Tuning a minibinder against beta-ketoacyl-acyl-carrier-protein synthase I

The target is a Mycobacteriales protein annotated as beta-ketoacyl-acyl-carrier-protein synthase I, or possibly one domain of it.

Target sequence: MRAVLATYADAPVWADAPDPVAGPGLVTVSMRAVPLHNLARGIAEGRHYAAPAAPGFVIGVDGVGVTEDGRRVYVSAPGTAAPTIVVPSAALVDVPDALDDLQAAAAVNAVMSSWMAMTVRTRVHPGQTVLVLGATGGSGRPAVAVARHFGARVIAAGRNTDVLETVGADATVDLSAPEAEIAEALRREKIDVVIDYLWGRPAELTLAALEKRGPSEFVQIGTMAGAEITLPGALLRSTDIRLLGSGFGSFTADEVAAARPAILDAVVELGIAMDVTAVPAESVADVWRADTAGTRVVLTL

Starting binder, 74 residues: GRREYVEALKAEIRELVRRNYEGGVVDEREADYLASDATSQLQRAYDAGASEDELLDRFFIMLMYLYYYGSEGN

Predicted complex (target, then binder):
Amino acid sequence: MRAVLATYADAPVWADAPDPVAGPGLVTVSMRAVPLHNLARGIAEGRHYAAPAAPGFVIGVDGVGVTEDGRRVYVSAPGTAAPTIVVPSAALVDVPDALDDLQAAAAVNAVMSSWMAMTVRTRVHPGQTVLVLGATGGSGRPAVAVARHFGARVIAAGRNTDVLETVGADATVDLSAPEAEIAEALRREKIDVVIDYLWGRPAELTLAALEKRGPSEFVQIGTMAGAEITLPGALLRSTDIRLLGSGFGSFTADEVAAARPAILDAVVELGIAMDVTAVPAESVADVWRADTAGTRVVLTL
Amino acid sequence: GRREYVEALKAEIRELVRRNYEGGVVDEREADYLASDATSQLQRAYDAGASEDELLDRFFIMLMYLYYYGSEGN
Repeated sequence: MRAVLATYADAPVWADAPDPVAGPGLVTVSMRAVPLHNLARGIAEGRHYAAPAAPGFVIGVDGVGVTEDGRRVYVSAPGTAAPTIVVPSAALVDVPDALDDLQAAAAVNAVMSSWMAMTVRTRVHPGQTVLVLGATGGSGRPAVAVARHFGARVIAAGRNTDVLETVGADATVDLSAPEAEIAEALRREKIDVVIDYLWGRPAELTLAALEKRGPSEFVQIGTMAGAEITLPGALLRSTDIRLLGSGFGSFTADEVAAARPAILDAVVELGIAMDVTAVPAESVADVWRADTAGTRVVLTL
Repeated sequence: GRREYVEALKAEIRELVRRNYEGGVVDEREADYLASDATSQLQRAYDAGASEDELLDRFFIMLMYLYYYGSEGN
């Protein structure tokens, strides 16, 4: 069959690949939609350490397809960018009827980091106030919706004020403003949980704003504003702050696996909509380096 | 048989962890922990009488977890 194959030297190509081999306990899936998020792209370019030593393998690590008995499924498996794949049943999660193929394919990876932060590292309770640091980025935007899913009041912080007004938060903080204004805005209300994609100076300002204002949890996820901070020890001793890391070193394999169906259900309930650019898989080379204006590229099969 | 099957799956896990270590994604202690944890889960399933299908399912969960672990390599 034809499939999307890694080359490492250039963009992936639509080319001949071995047919999948059926076996006991394996499920045949006709693939429909395969997202090209950073994990998938990294493996496809040989930049990810899970990438095979040699190119020529079928790319893709997730997607949506249909089983032989007609079930629409989200697939988590190597080699998804092919018309037909064969995978263990553990690779499959049913896609809710209300969620179309492109949305289901695009959403799970985008939502995963905030979902794990708010369900495994901490727990967001109804009525709490959640601050999202980096709310205008690809992971930060879904994080606002996830916090609202758990019943929180949400403060969105970022540098792109036009985008901040569109993310659906209850309040915003402009991180391009002078630091005194940022500090004042962060103290305007009690923050119970911080979901942090930035680290760096925004995290320093936030931690200072939490001082002596009661219990809070700060969940560190990304470092887009800097790899390191200065944090006075007295700040932690004077305030009930729990500073937690959230990354795959923080979760078990079973927790990650369980998140996939939970995310799909949450996407339906909240009406989370991903900005998607759908492209036929045979045209992958044409779009690999294309600027899609911040949309998630999804290959169709 | 079942024993050879589970040992083959454990070997695949060890190879993936080794690539993560050699690539600098994890240090030696993290690599030892990941390999031990993942292979022990397969071994426990085998000892409990898991079929080859059930072992493959568990292996796949561990494989996809390790794919995501590598993505944290910054």

The site takes in the target's loop around His48, Tyr49 and Ala50, a mostly nonpolar patch including Ala77, Pro78 and Pro88, and the stretch from Phe248 to Val256. The binder lays its third helix across these surfaces, with its first helix beside the Tyr49 loop.

All structures and outcomes here are computed predictions, not measurements. Each step is compared with the parent sequence, meaning the best design up to that point.

1. Is Phe60Asp a good idea or a bad idea for binding? Result: a bad idea; predicted binding drops. In the parent sequence, Phe60 of the third helix rests against the target's Ala77, Pro78, Pro88 and Ala91. With aspartate, the binder cannot be placed reliably. A short, charged side chain is probably a poor match for this nonpolar patch.

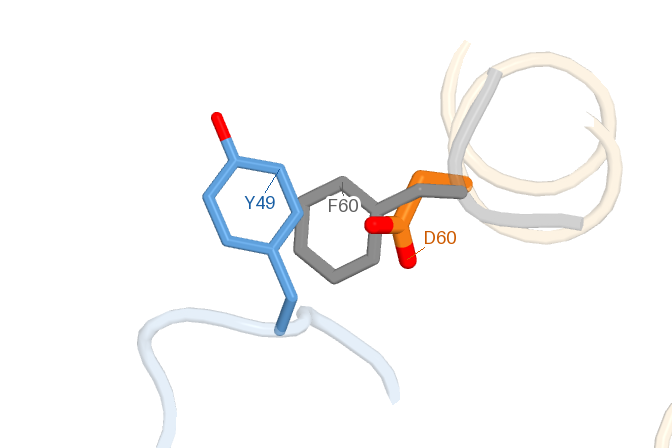
Phe60Asp, with the old binder laid onto the new pose, showing the old side chain in gray, the new one in orange and target Tyr49 in blue. Here and below, any dashes link polar atoms that lie close in one sampled model; the discussion ignores those that don't recur across predictions.

2. Does Gly23Leu give the target a stronger partner than the parent sequence? Result: no, a weaker one is predicted. Gly23, in the binder's first helix, has no consistent contact with the target, and the leucine variant yields no trustworthy complex. The contacts leave this loss unexplained.

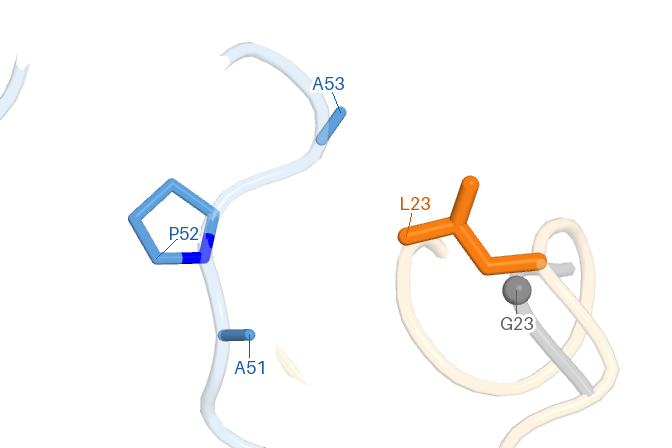
Gly23Leu and target Ala51, Pro52 and Ala53, with the old binder overlaid on the new pose.

3. Is Tyr68Ile an improvement for binding the target? Result: no, it is a predicted setback. The binder's Tyr68, in the third helix, lies against target Leu39 and Phe248, whereas the isoleucine variant has no dependable placement. Isoleucine is hydrophobic, but may lack the reach and flat face needed to span these residues.

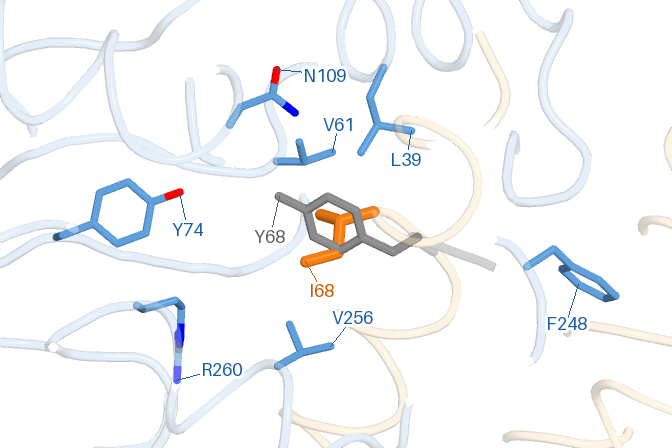
Tyr68Ile among target residues including Leu39, Val61 and Phe248.

4. Is Gly23Tyr bad news for binding? Result: no, it is very good news, with a large predicted gain. Where glycine offers no side chain, tyrosine sits against the target's Arg47, His48 and Tyr49 and hydrogen-bonds to the backbone of Arg47 and His48. Since leucine here does worse than glycine, the benefit seems to come from the ring or its hydroxyl, beyond mere bulk. This variant becomes the parent sequence.

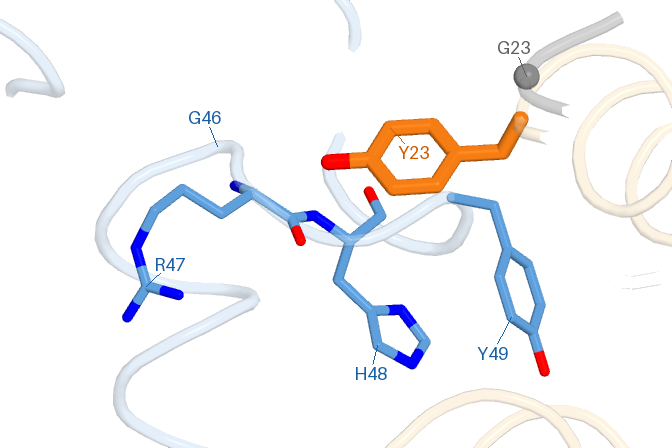
Gly23Tyr beside target Gly46, Arg47, His48 and Tyr49.

5. True or false: would Leu16Asn/Tyr69Asp outperform the parent sequence? Result: false, it is predicted to underperform by a wide margin. The binder's Leu16, in the first helix, covers target Tyr49 and Ala50, which asparagine only grazes. Its Tyr69, in the third helix, meets target Phe248 and Gly249, while aspartate merely brushes Tyr49, Ile221 and Gly222. The binder shifts, and its Tyr23 loses its hydrogen bonds to the loop. New bonds from binder Asn20 and Gln41 apparently cannot replace the lost packing, though neither change can be blamed alone.

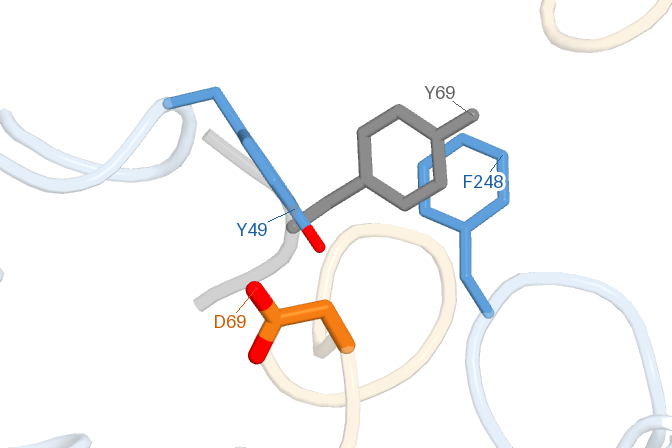
Tyr69Asp and target Tyr49 and Phe248, with the old binder superimposed on the new pose.

6. Does binding get worse or better with Tyr69Leu? Result: worse, by the prediction. Leucine keeps the contact with target Phe248 but loses the one tyrosine makes with Gly249. A broad ring can lie over the exposed backbone of a glycine, which may be why a smaller nonpolar side chain falls short.

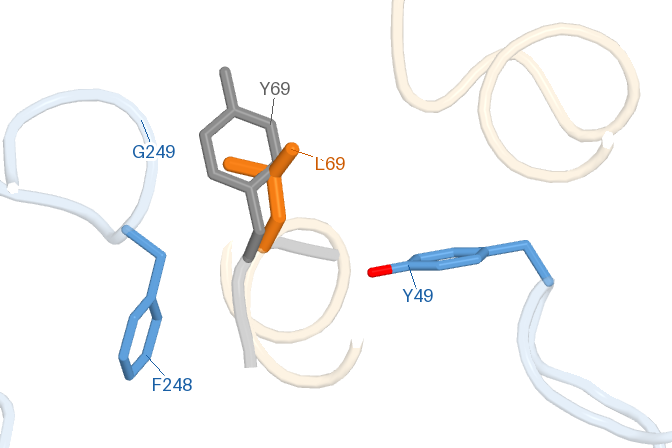
Tyr69Leu with target Tyr49, Phe248 and Gly249.

7. Phe60Tyr/Tyr65Phe: good idea or bad idea? Result: a good idea; predicted affinity rises. Binder residue 60 stays on target Ala77 and Pro88 but leaves Pro78. Farther along the third helix, residue 65 gives up its hydrogen bond to the backbone of target Phe251 and now nestles against Phe248 and Phe251 as well as Thr252, Ala253 and Val256. Shedding the hydroxyl plausibly lets the ring settle into this largely nonpolar pocket, but the changes are not tested separately. Both are carried forward.

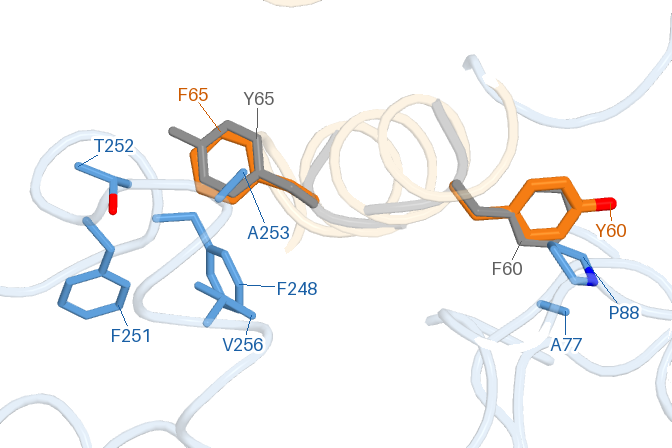
Phe60Tyr/Tyr65Phe with target residues including Ala77, Pro88, Phe248, Phe251 and Val256.

8. Does Met64Ser/Glu72Phe make the binder a stronger partner? Result: no, a weaker one is expected. Met64, in the binder's third helix, lies across target Ser76, Ala77 and Pro78; serine instead hydrogen-bonds to Ser76 and Arg260. In the binder's tail, Glu72 hardly reaches target Ile221, while phenylalanine contacts Met112, Ser113, Gly247, Phe248 and Phe251. Losing the methionine's packing may outweigh these additions, although either change could be responsible.

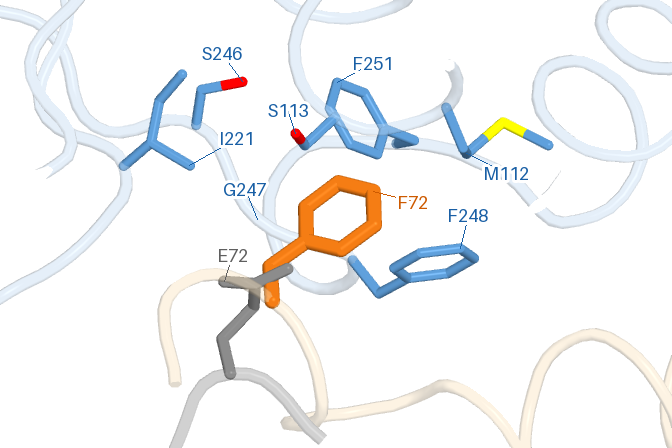
Glu72Phe with target residues including Met112, Ser113, Phe248 and Phe251.

9. Is Leu16Tyr an improvement over the parent sequence? Result: no, predicted binding falls a long way. Leucine touches both Tyr49 and Ala50 of the target, and tyrosine keeps only Ala50. The binder's nearby Arg19 also loses its packing against target Tyr49 and its hydrogen bonds to the backbone of Tyr49 and Ala51. The larger ring probably disturbs the fit between the first helix and the loop.

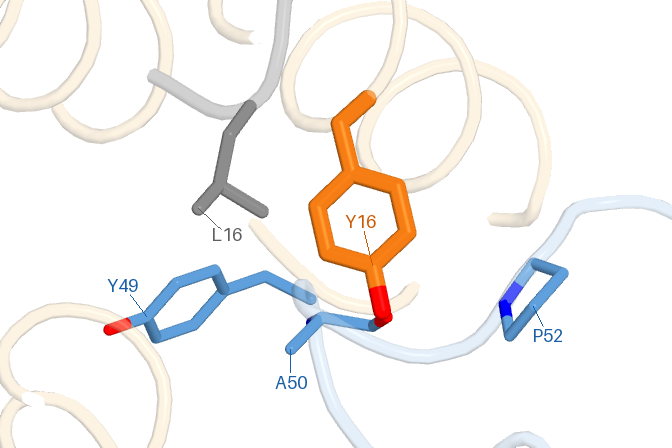
Leu16Tyr beside target Tyr49, Ala50 and Pro52.

10. Is Asp53Ala/Phe65Arg bad news for the binder? Result: yes, very bad news for predicted binding. Binder residue 53, in the third helix, only skims target Pro24 and Gly25 in either form. Arg65 hydrogen-bonds to the backbone of target Phe251 and stays against Thr252 and Ala253, but loses the ring's packing with Phe248, Phe251 and Val256. The binder moves, with its Met64 leaving target Ala77 and meeting Ala257 and Arg260. A charge in the nonpolar pocket is a plausible cause, though this pair cannot prove it.

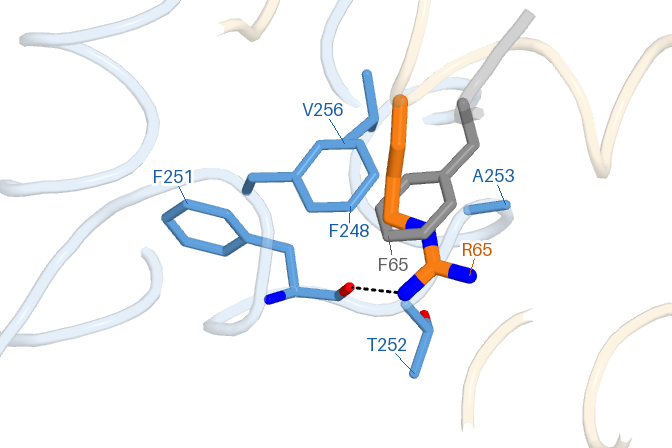
Phe65Arg with target Phe248, Phe251, Thr252, Ala253 and Val256.

11. True or false: would Phe65Ser outperform the parent sequence? Result: false, it is predicted to underperform badly. The phenylalanine ring occupies the pocket lined by target Phe248, Phe251 and Val256, and with serine no convincing bound arrangement emerges. Serine is presumably too small and polar to fill that space.

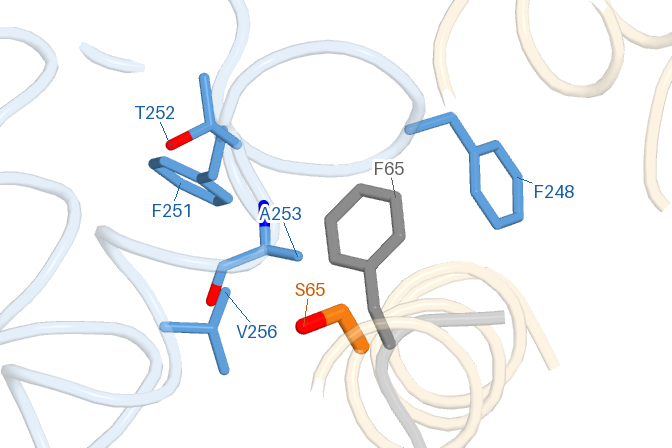
Phe65Ser with target Phe248, Phe251, Thr252, Ala253 and Val256.

12. Does binding get worse or better with Tyr60Leu/Met64Arg? Result: much worse, according to the prediction. The binder's Tyr60 and Met64 together cover target Ser76, Ala77, Pro78 and Pro88. With both replaced, its position is too uncertain to read contacts from. Removing a ring while adding a charge likely suits this patch poorly, but the share of each change is unknown.

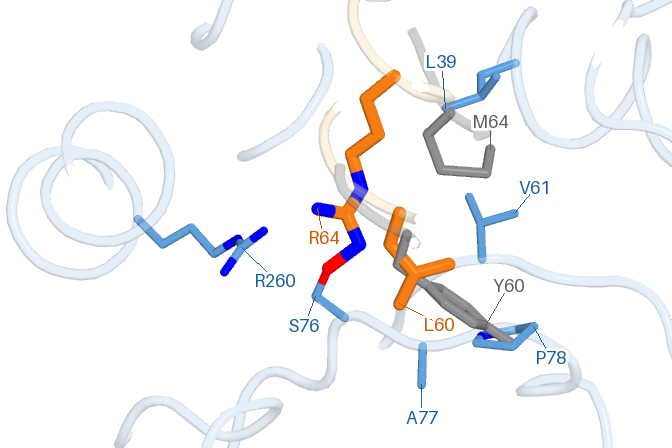
Tyr60Leu/Met64Arg and target residues including Ser76, Ala77, Pro78 and Arg260, with the old binder overlaid on the new pose.

13. Is Asn20Met a good idea or a bad one? Result: a good idea; modelled affinity rises. Both side chains reach from the first helix to target Tyr49, and flexible, nonpolar methionine may suit that ring better than an amide does. Elsewhere, binder Ser71 gains contact with target Phe248, binder Tyr23 loses its hydrogen bond to target His48, and binder Met62 leaves target Ala253, so the contacts explain the gain only in part. The change joins the parent sequence.

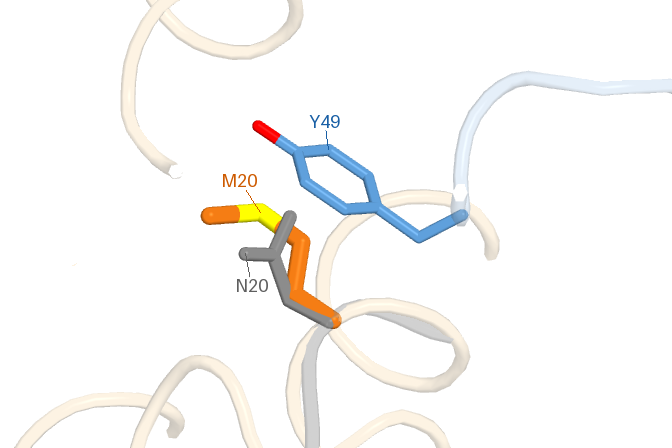
Asn20Met beside target Tyr49.

14. Does Tyr23Glu/Phe65Ile give the target a stronger partner? Result: no, a far weaker one is predicted. Binder residue 23 keeps target Tyr49 but loses His48, while residue 65 keeps Phe248, Ala253 and Val256 but loses Phe251 and Thr252. The salt bridge from binder Arg58 to target Asp254 also disappears. Each change removes an aromatic ring, and both may contribute.

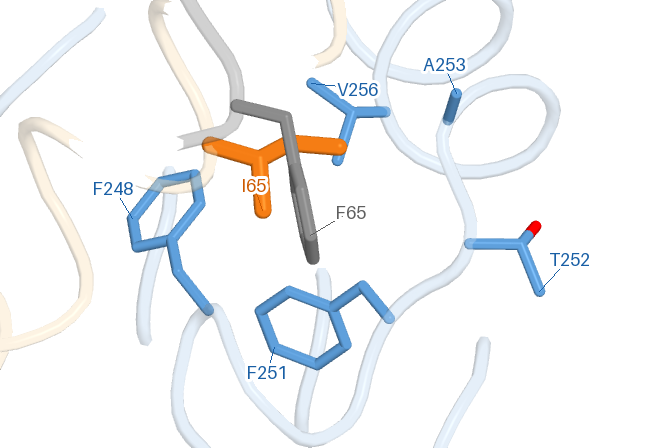
Phe65Ile with target Phe248, Phe251, Thr252, Ala253 and Val256.

15. Is Asn74Gly an improvement for binding? Result: no, it is predicted to be on par. The binder's last residue makes only glancing contact with target Ser139, and glycine makes none that persists, so there seems little to lose. The parent sequence keeps Asn74.

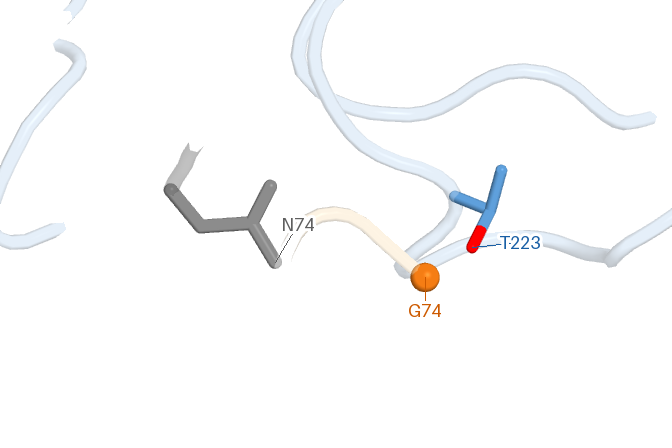
Asn74Gly and target Thr223, with the old binder laid onto the new pose.

16. Is Tyr67Ile bad news for binding? Result: no, the prediction is neither good nor bad. Tyr67, in the binder's third helix, contacts target Ile43, Ala50, Val61 and Pro78, whereas isoleucine contacts Leu39 and Ala50. Both use their backbone to hydrogen-bond to target His48 and Tyr49. Those preserved bonds and the alternative packing may explain the tolerance. Tyr67 stays.

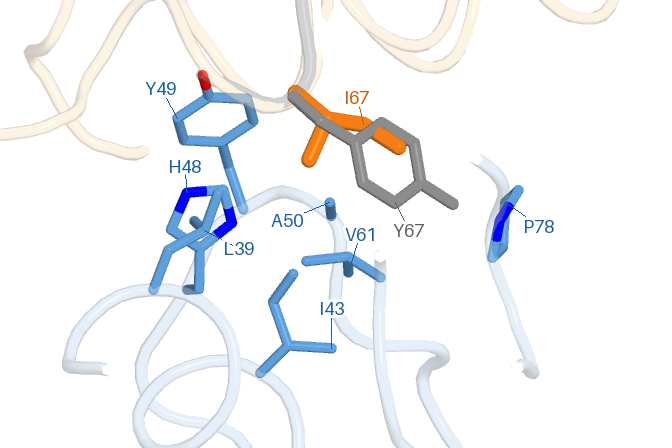
Tyr67Ile among target Leu39, Ile43, His48, Tyr49, Ala50, Val61 and Pro78.

17. True or false: would Phe65Leu outperform the parent sequence? Result: false, it is expected to underperform. Leucine holds on to target Phe248 and Ala253 but no longer reaches Phe251, Thr252 or Val256. The loss is milder than with serine, suggesting that nonpolar character does part of the job and the ring's size and shape do the rest.

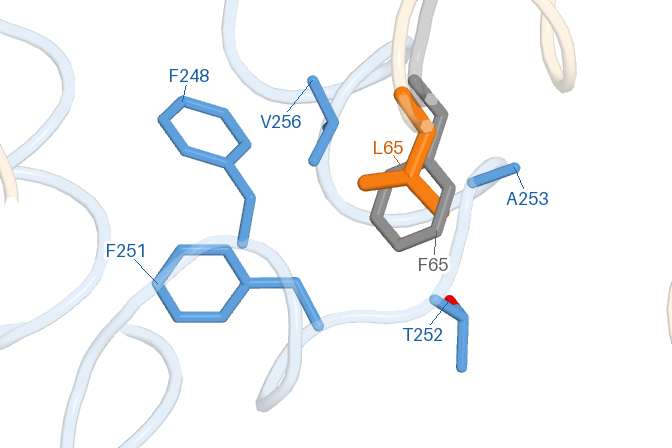
Phe65Leu with target Phe248, Phe251, Thr252, Ala253 and Val256.

The best design overall is the one from step 13. It carries Asn20Met/Gly23Tyr/Phe60Tyr/Tyr65Phe and is predicted to bind far better than the starting binder, with a confidently modelled interface.

Final sequence: GRREYVEALKAEIRELVRRMYEYGVVDEREADYLASDATSQLQRAYDAGASEDELLDRFYIMLMFLYYYGSEGN

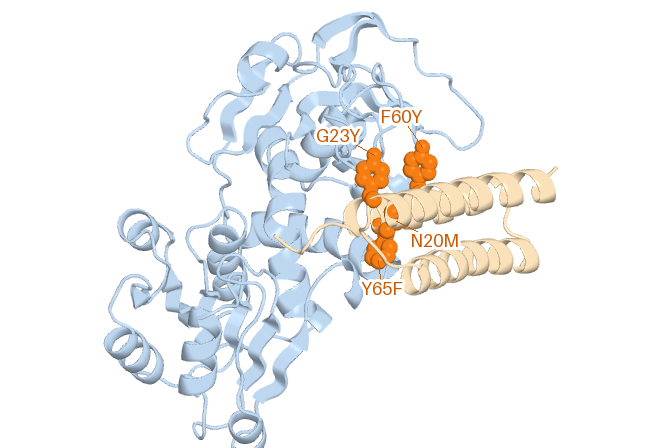
The whole final complex, with the target in pale blue, the binder in pale orange and the side chains that differ from the start as orange spheres.

At the target's Tyr49 loop, the predictions favor a first helix presenting tyrosine at 23, methionine at 20 and leucine at 16, with Arg19 hydrogen-bonding to the loop's backbone. Shape appears to matter as much as hydrophobicity: leucine at 23 and tyrosine at 16 are both disfavored.

Along the binder's third helix, they favor an aromatic ring at 60 and methionine at 64 over the alanine and proline patch, phenylalanine at 65 in the pocket by target Phe251, and tyrosines at 68 and 69 against target Phe248. Binder position 67 tolerates isoleucine, and 74 tolerates glycine. They argue against trading the rings at 65, 68 or 69 for smaller aliphatic side chains, and against putting charged or small polar residues at the main packing positions, even when new hydrogen bonds appear.